# Changing an antibody Fv against bacterial ribosomal protein bL17

The starting design is an antibody Fv modelled against a largely helical face of bL17, a protein of the bacterial large ribosomal subunit. Nothing here has been made or assayed: structures and outcomes alike are computed.

Target: MRHRKAGRKFGRRTNPRKNLFRNLAVSLILHERMTTTLAKAKTIQPIVERLVTLAREDTDHHRRLAWAQLGDQRAVAKLFDVIAPRFVGQPGGYTRIYRIGQRRGDGAPLALIEFVA

Starting design: VH: EVQLQESGPSLVKPSQTLSLTCSVTGDSISLRFWSWIRKFPGNKLEYMGYILDPEMIYYHPSLKSRISITRDTSKNQYYLQLNSVTTEDTATYYCARYNSAYWGQGTSVTVSS VL: DIVLTQSPATLSVTPGDSVSLSCRASQSVGLFLHWYQQKSHESPRLLIKYANQLVSGIPSRFSGSGSGTDFTLSINSVETEDFGMYFCQQIYKESATFGGGTKLEIK

Co-folded model of the target and the binder:
């Protein structure tokens, strides 16, 4: 057997980075701003901005797509009802990243990411 | 099409609790924010608050000590409870889907001895 | 928190006149302001969302303008069906405050 999949069938868990970024995107949507490493902020920025673009047209289909990515009912509701309406007519540029220093332990660059409106 | 309908008593005595129901058809209440608004005699509107779920609720600061907004997703209904009412709570009460054109027709509530 | 001041309180006009209704916010609300019409014994009717976006089904004689703290609802050539109350609402903060209203009445 080329792949040792017995005891390693992790379906939804074969991509822990995907779960990390899902959780970060949910946090940003729910709180509208957050502090994280610069690398994480830059990674979630296009993910969240695509979700805002998706939510500009509020349909059951689009809500199901956002649910599949976010896995959080409150985040989906806030994305569609509160956040996306702020950006009607705006094709992008929904978030902004500010560099705010370095983490003491490993010196990782820190950033604030937030919705611009 | 989304429709909202208020129901509850039209007359409540002072110091009692006002309880209203909003019944929603054409949409699921579990996936959106839902509001209560009231209009006083003299045409003044007051936004009372909203609910998404028990952990995401807003109450107008002037009402925080007396107001409760709850929901029952199995009945697709959400509720207003206003404690210790006075004659100043006499108003027409509306339920509405947050940030949308979907409003109920309103229910008139009088607080009187 | 955010106070919306509408002026004038009452506006008396003849059908065919063009009018402007003012809403002033105590602090900036960006574009996050809605306009409603309410006729006697009816629910509020959303006319304009986000300061300047005409709601589907609302006549094109209605328009909105402004941003920040100063907003205007304009009605070009008032019709008899337009008489009633007009309210602004800010949706910038959770308080979602309404203005005090302007009564548009026939002269």
């Amino acid at each position: 057997m080329r792949h040792r999949k017995a005891g390693r069938k992790f379906g939804r868990r074969t991509n822990p980075r995907k779960n990390l970024f899902r959780n970060l995107a949910v946090s940003l949507i729910l709180h509208e701003r957050m502090t994280t490493t610069l690398a994480k902020a830059k990674t979630i920025q296009p993910i969240v901005e695509r979700l805002v673009t998706l939510a500009r047209e509020d349909t059951d289909h689009h809500r199901r797509l956002a649910w599949a990515q976010l896995g959080d009912q409150r985040a989906v509701a806030k994305l569609f009802d509160v956040i996306a309406p702020r950006f009607v007519g705006q094709p992008g540029g929904y978030t902004r990243i500010y560099r705010i220093g370095q983490r003491r332990g490993d010196g990782a660059p820190l950033a604030l990411i937030e919705f611009v409106a | 099409e989304v429709q909202l309908q208020e129901s509850g008593p039209s007359l409540v005595k002072p110091s009692q609790t006002l309880s209203l129901t909003c019944s929603v058809t054409g949409d699921s209440i579990s996936l959106r924010f839902w509001s209560w608004i009231r209009k006083f005699p003299g045409n003044k509107l007051e936004y009372m608050g909203y609910i998404l779920d028990p952990e995401m609720i807003y109450y107008h600061p002037s009402l925080k000590s007396r107001i409760s907004i709850t929901r029952d997703t199995s009945k697709n209904q959400y509720y207003l409870q206003l404690n210790s009412v006075t004659t100043e709570d006499t108003a027409t009460y509306y339920c509405a889907r947050y940030n949308s054109a979907y409003w109920g027709q309103g229910t008139s509530v009088t607080v009187s001895s | 928190d955010i106070v919306l001041t509408q002026s004038p309180a009452t506006l008396s006009v003849t059908p065919g006149d063009s009018v402007s209704l003012s809403c002033r916010a105590s602090q900036s609300v960006g574009l996050f302001l809605h306009w409603y019409q309410q006729k006697s014994h009816e629910s509020p009717r959303l006319l304009i969302k986000y300061a300047n976006q005409l709601v589907s089904g609302i006549p094109s004689r209605f328009s909105g303008s402004g941003s920040g703290t100063d907003f205007t609802l304009s009605i070009n050539s008032v019709e008899t069906e337009d008489f009633g109350m007009y309210f602004c609402q800010q949706i910038y903060k959770e308080s979602a405050t309404f203005g005090g209203g302007t009564k548009l009445e026939i002269k």

Numbering is sequential along each chain. In CDR-H1, heavy-chain Arg32 forms salt bridges with target Asp58 and Asp81, while heavy-chain Phe33 lies against target Ala77, Lys78 and Asp81. CDR-H2 gathers around target Arg74, and the light chain meets target Pro85, Arg86 and Val88.

Each step modifies the incumbent, the best design so far, and is compared with it.

## Heavy-chain Arg32Asn

Heavy-chain Arg32Asn brings a large predicted loss. Arginine pairs with target Asp58 and Asp81, despite sitting beside the positive target Arg63. The variant cannot be placed reliably, but short, neutral asparagine cannot form those salt bridges, which probably explains the loss.

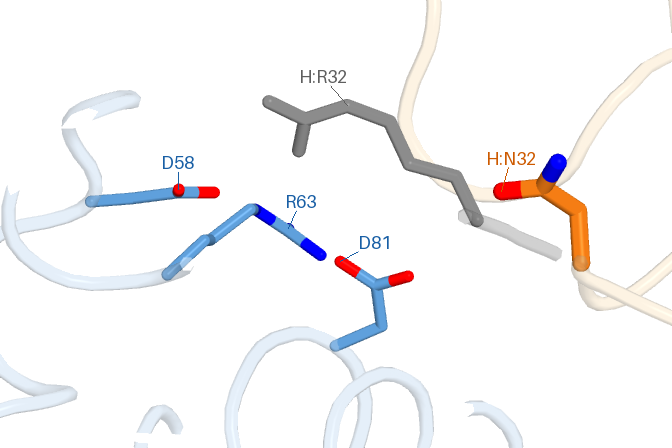
Heavy-chain Arg32Asn, with the old side chain gray, the new one orange, and target Asp58, Arg63 and Asp81 blue. Dashes in these pictures mark polar contacts in a single prediction; some don't hold up in repeat predictions, and the text doesn't count them.

## Heavy-chain Met56Phe

With heavy-chain Met56Phe, computed binding goes down. This CDR-H2 methionine only grazes target Leu30 and Arg74, and the variant's placement is uncertain, so the contacts do not explain the result.

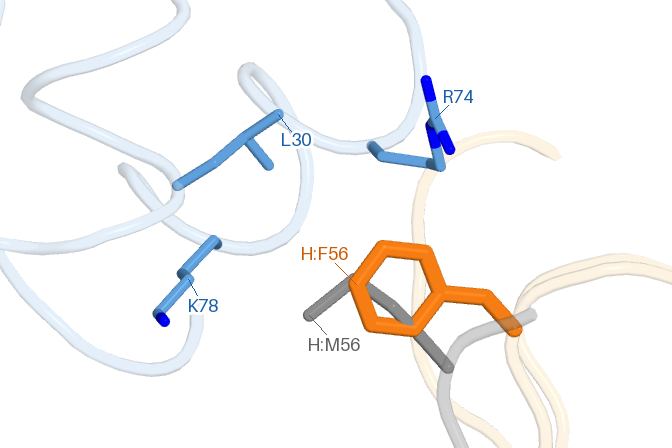
Heavy-chain Met56Phe with target Leu30, Arg74 and Lys78.

## Heavy-chain Arg32His and Asp53Trp; light-chain Tyr50Phe and Gln53Asp

This combination underperforms badly in silico and yields no dependable model. It removes the charges that pair heavy-chain Arg32 with the target aspartates and heavy-chain Asp53 with target Arg74, a plausible cause. The light-chain changes, facing target Pro85 and Val88, cannot be judged separately.

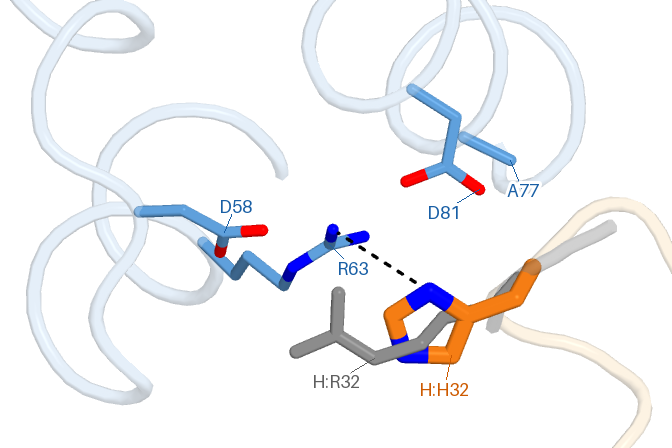
Heavy-chain Arg32His with target Asp58, Arg63, Ala77 and Asp81.

## Heavy-chain Arg32Tyr and Phe33Gln

The pair is predicted to bind far more weakly. Its geometry is unresolved, but CDR-H1 gives up both its positive charge and the ring against target Ala77 and Lys78. Either could contribute.

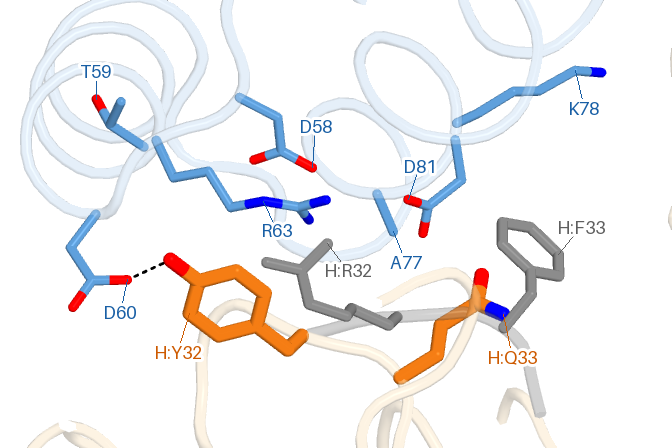
Heavy-chain Arg32Tyr and Phe33Gln with target residues including Asp58, Ala77 and Asp81.

## Heavy-chain Leu52Asp, Asp53Glu and Tyr98Pro; light-chain Tyr50Phe

Computed binding drops steeply with these changes, and no trustworthy pose emerges. Heavy-chain Leu52 offers a nonpolar surface to target Arg74 and Ala77, a role aspartate probably fills poorly. Proline may also distort CDR-H3 near target Asp81 and Val82.

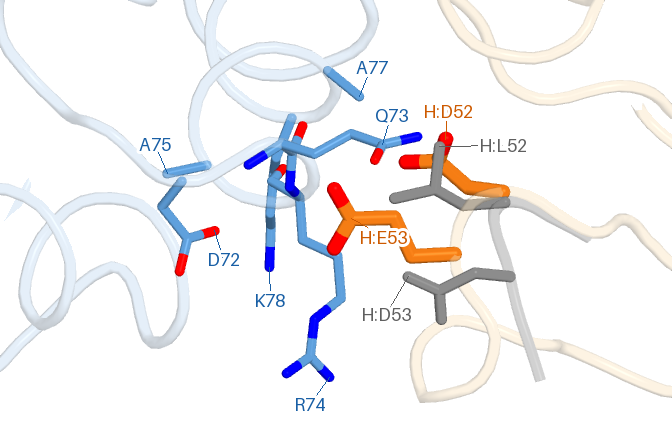
Heavy-chain Leu52Asp and Asp53Glu, laid onto the incumbent's pose, with target residues including Arg74 and Ala77.

## Light-chain Gly30Arg and Gln53Val

This pair outperforms the starting design in silico. The CDR-L1 glycine has no lasting target contact, whereas arginine hydrogen-bonds to the backbone of target Val116 and rests against Ala117. In CDR-L2, valine touches target Val88 less than glutamine does. Arginine's reach may be what helps, though neither change is isolated. Both carry forward.

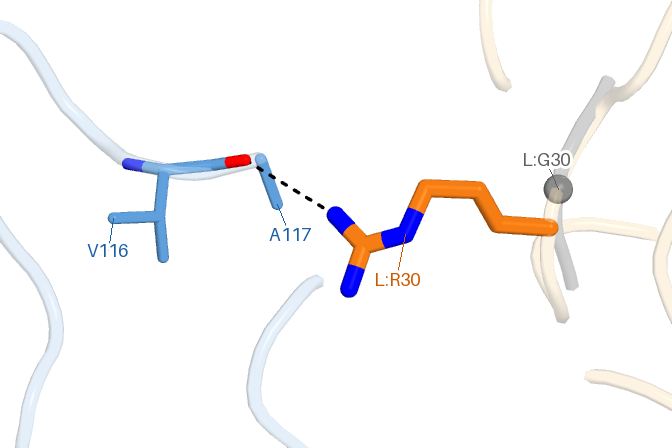
Light-chain Gly30Arg with target Val116 and Ala117.

## Heavy-chain Arg32Val and Phe33Met; light-chain Phe32Gln and Val53Tyr

A large predicted loss follows these changes. The heavy-chain Arg32 salt bridges go, as do the heavy-chain ring against target Ala77 and Val82 and the light-chain ring against target Arg86 and Ala117. Without a reliable model of the variant, these remain only likely causes.

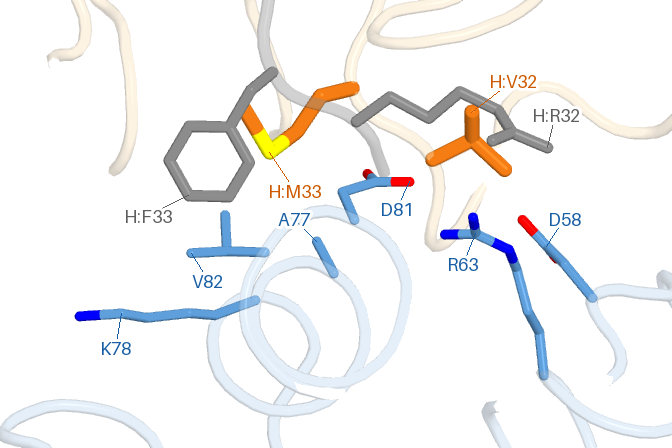
Heavy-chain Phe33Met and Arg32Val with target residues including Asp58, Asp81 and Val82.

## Heavy-chain Arg32Lys, Phe33Ile and Asp53Leu; light-chain Tyr50Trp

This variant is predicted to bind much more weakly, and its pose shifts. Lysine pairs with target Asp60 instead of Asp58 and Asp81, isoleucine retains only target Ala77, and tryptophan keeps target Pro85 but loses Val88. Target Arg74 loses its salt bridges to heavy-chain positions 53 and 55. Keeping a positive charge in CDR-H1 appears insufficient amid these other changes.

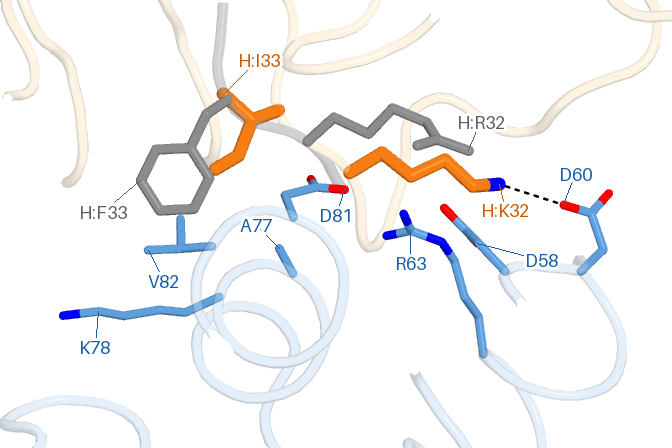
Heavy-chain Arg32Lys and Phe33Ile with target residues including Asp58, Asp60 and Ala77.

## Light-chain Phe32Leu

Light-chain Phe32Leu gives a large predicted gain and joins the incumbent. Phenylalanine contacts target Arg86 and Ala117, whereas leucine settles among target Pro85, Arg86 and Val88, suggesting that a smaller, branched side chain fits better here. Elsewhere, light-chain Leu31 now meets target Val88, and heavy-chain Met56 meets target Lys78.

The gain comes even though heavy-chain Arg32 loses its salt bridge to target Asp81 and light-chain Arg30 loses its hydrogen bond to target Val116. Neither bond seems essential.

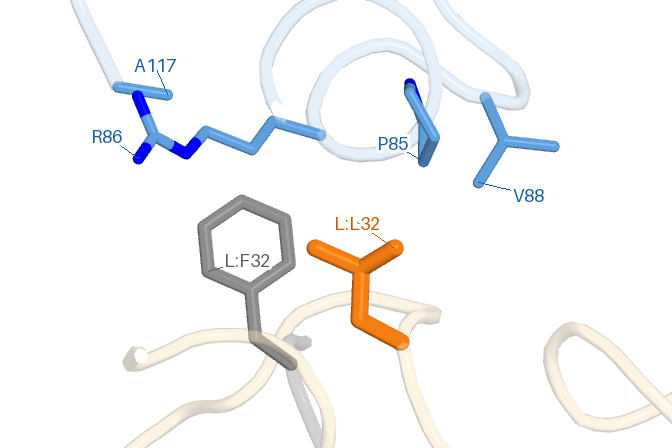
Light-chain Phe32Leu with target Pro85, Arg86, Val88 and Ala117.

## Heavy-chain Tyr98Lys

Heavy-chain Tyr98Lys leaves computed binding about level, so the incumbent stays. The CDR-H3 tyrosine leans on target Asp81; in the variant, lysine and heavy-chain Asn99 hydrogen-bond to that residue's backbone. Light-chain Leu31 leaves target Val88, and these effects may cancel.

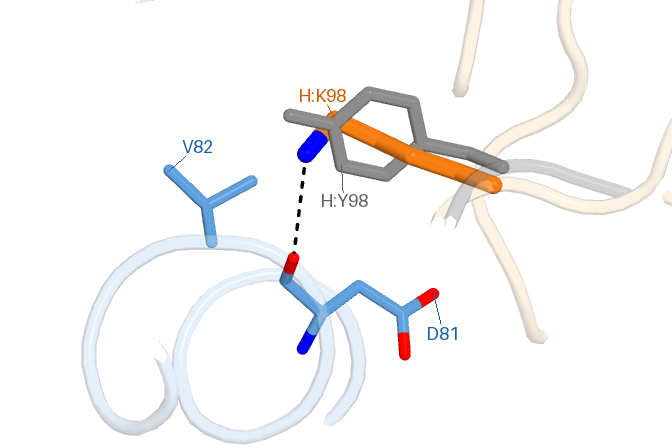
Heavy-chain Tyr98Lys with target Asp81 and Val82.

## Heavy-chain Ser30Pro, Leu31Gly, Phe33Val and Leu52Val

Together these underperform by a wide margin in silico. Heavy-chain Val52 preserves leucine's contacts, but heavy-chain Val33 reaches only target Asp81, giving up Ala77, Lys78 and Val82. Heavy-chain Arg32 also trades target Asp58 for Asp60. A reshaped CDR-H1 that covers less of the helix is a plausible explanation.

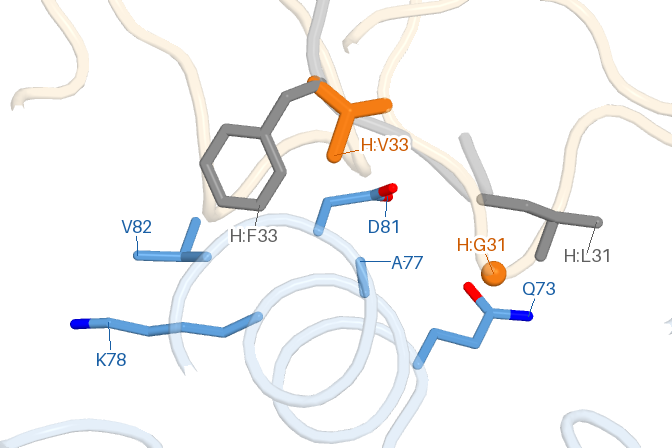
Heavy-chain Phe33Val and Leu31Gly with target residues including Gln73, Ala77 and Asp81.

## Heavy-chain Phe33Tyr, Leu52Tyr, Met56Phe and Tyr98Lys

This set is predicted to bind more tightly, and all its changes carry forward. The new tyrosines keep their predecessors' contacts. Heavy-chain Phe56 lies against target Leu30 and Arg74 rather than Lys78, heavy-chain Lys98 bonds to the backbone of target Asp81, and heavy-chain Arg32 adds a salt bridge to target Asp60.

Alone, Met56Phe gives a predicted loss in the starting design and Tyr98Lys is neutral. The benefit may therefore come from the tyrosines or from how the changes fit together.

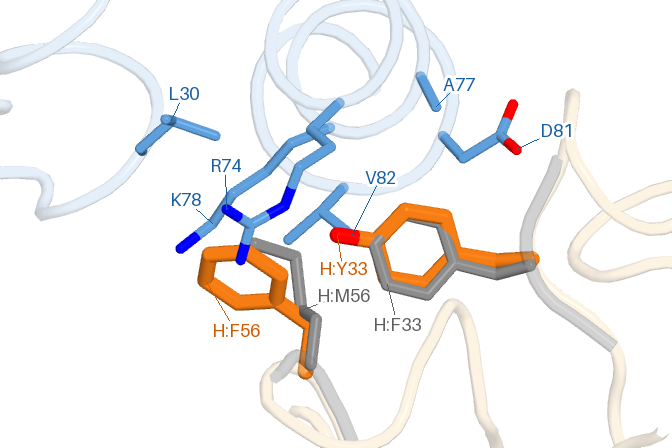
Heavy-chain Phe33Tyr and Met56Phe with target residues including Leu30, Arg74 and Asp81.

## Heavy-chain Ser30Asn

Heavy-chain Ser30Asn makes no clear difference in silico and is not kept. Serine's backbone hydrogen-bonds to target Gln73, while asparagine only brushes it, so that bond probably contributes little.

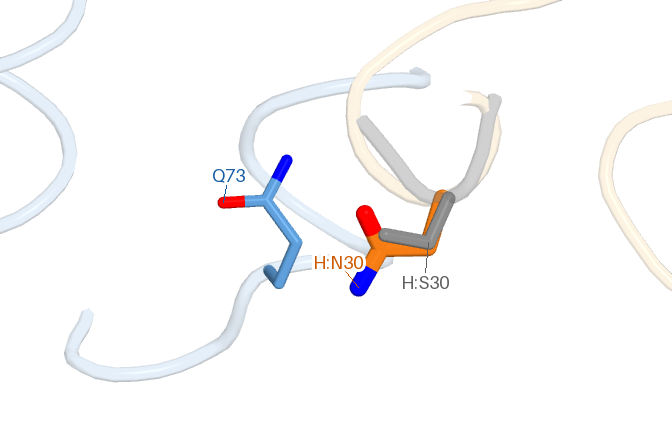
Heavy-chain Ser30Asn with target Gln73.

## Heavy-chain Ser30Gly

With heavy-chain Ser30Gly, computed binding holds steady, and serine stays. The bond to target Gln73 again fades to a faint contact, suggesting that this position needs no side chain.

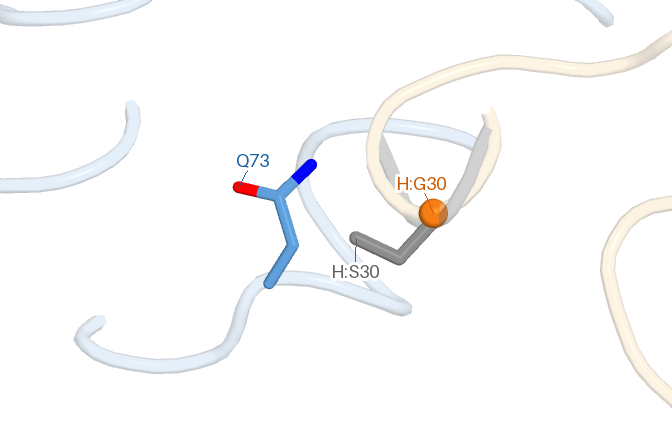
Heavy-chain Ser30Gly with target Gln73.

## Heavy-chain Arg32Leu and Tyr52Leu

These changes send computed binding sharply down. Heavy-chain Leu32 cannot form salt bridges with target Asp58 and Asp60, and heavy-chain Leu52 keeps target Arg74 but loses Ala77. Earlier incumbents carry Leu52, so losing the arginine is the likelier cause.

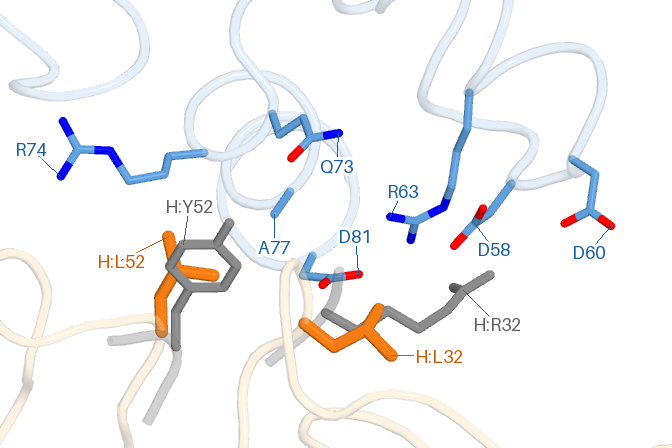
Heavy-chain Arg32Leu and Tyr52Leu with target residues including Asp58, Asp60 and Arg74.

## Heavy-chain Ser30Gln and Arg32Glu; light-chain Arg30Gln and Tyr50Glu

The result is a large predicted loss, with no settled binding geometry. In the incumbent's pose, heavy-chain Glu32 would probably repel target Asp58 and Asp60. The light chain also gives up the arginine bonded to target Gln90 and the ring covering target Pro85 and Val88.

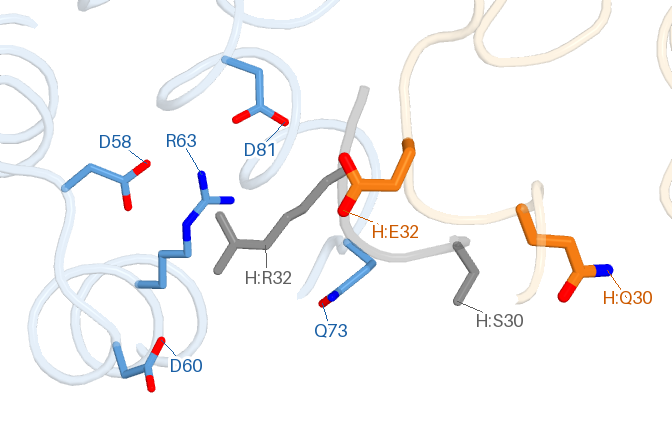
Heavy-chain Arg32Glu and Ser30Gln with target residues including Asp58, Asp60 and Gln73.

## Heavy-chain Tyr33Ser and Asn99Met

This pair greatly underperforms the incumbent in silico. Serine adds a hydrogen bond to target Asp81 but abandons Ala77, Lys78 and Val82, while methionine gains contact with target Asp81 and Pro85. Heavy-chain Asp53 also loses its salt bridge to target Arg74. The new contacts apparently cannot make up for those lost.

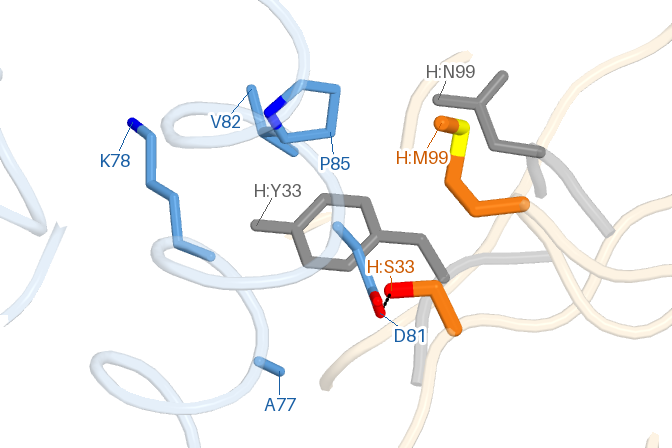
Heavy-chain Tyr33Ser and Asn99Met with target residues including Ala77, Asp81 and Pro85.

## The final design

The best design carries heavy-chain Phe33Tyr, Leu52Tyr, Met56Phe and Tyr98Lys with light-chain Gly30Arg, Phe32Leu and Gln53Val. It is predicted to bind far more tightly than the start, and its interface is modelled with confidence.

Final design: VH: EVQLQESGPSLVKPSQTLSLTCSVTGDSISLRYWSWIRKFPGNKLEYMGYIYDPEFIYYHPSLKSRISITRDTSKNQYYLQLNSVTTEDTATYYCARKNSAYWGQGTSVTVSS VL: DIVLTQSPATLSVTPGDSVSLSCRASQSVRLLLHWYQQKSHESPRLLIKYANVLVSGIPSRFSGSGSGTDFTLSINSVETEDFGMYFCQQIYKESATFGGGTKLEIK

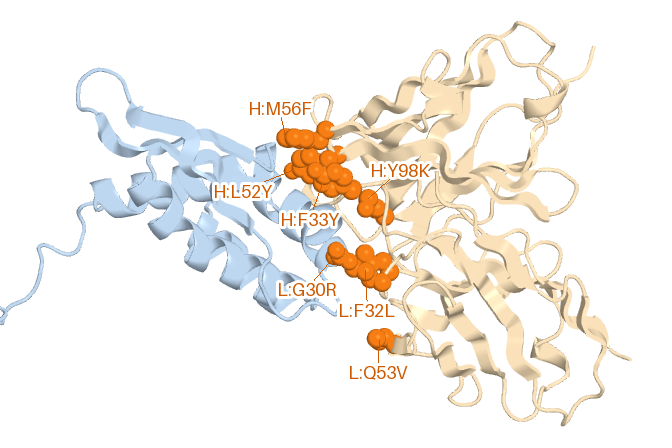
The final complex, with the target pale blue, the binder pale orange and the side chains that differ from the start as orange spheres.

## What bL17 wants from a binder

The predictions favor arginine at heavy-chain position 32, paired with target Asp58 and a nearby aspartate. Every variant replacing it shows a large predicted loss, although only asparagine is tried alone. They also favor phenylalanine or tyrosine at heavy-chain position 33, spanning target Ala77, Lys78, Asp81 and Val82, with evidence drawn from combined changes.

Around target Arg74, the favored CDR-H2 combines acidic heavy-chain Asp53 and Glu55 with aromatic Tyr52 and Phe56, though Phe56 is favored only alongside other changes. On the light chain, leucine at position 32 beside target Arg86 gives the clearest individual predicted gain. The favored design also has light-chain Tyr50 over target Pro85 and Val88, and light-chain Arg30 reaching target Gln90.

Heavy-chain position 30 tolerates asparagine or glycine, and position 98 accepts tyrosine or lysine. The predictions argue against removing or reversing the CDR-H1 arginine's charge, shrinking its aromatic neighbour, or stripping the acidic partners from target Arg74.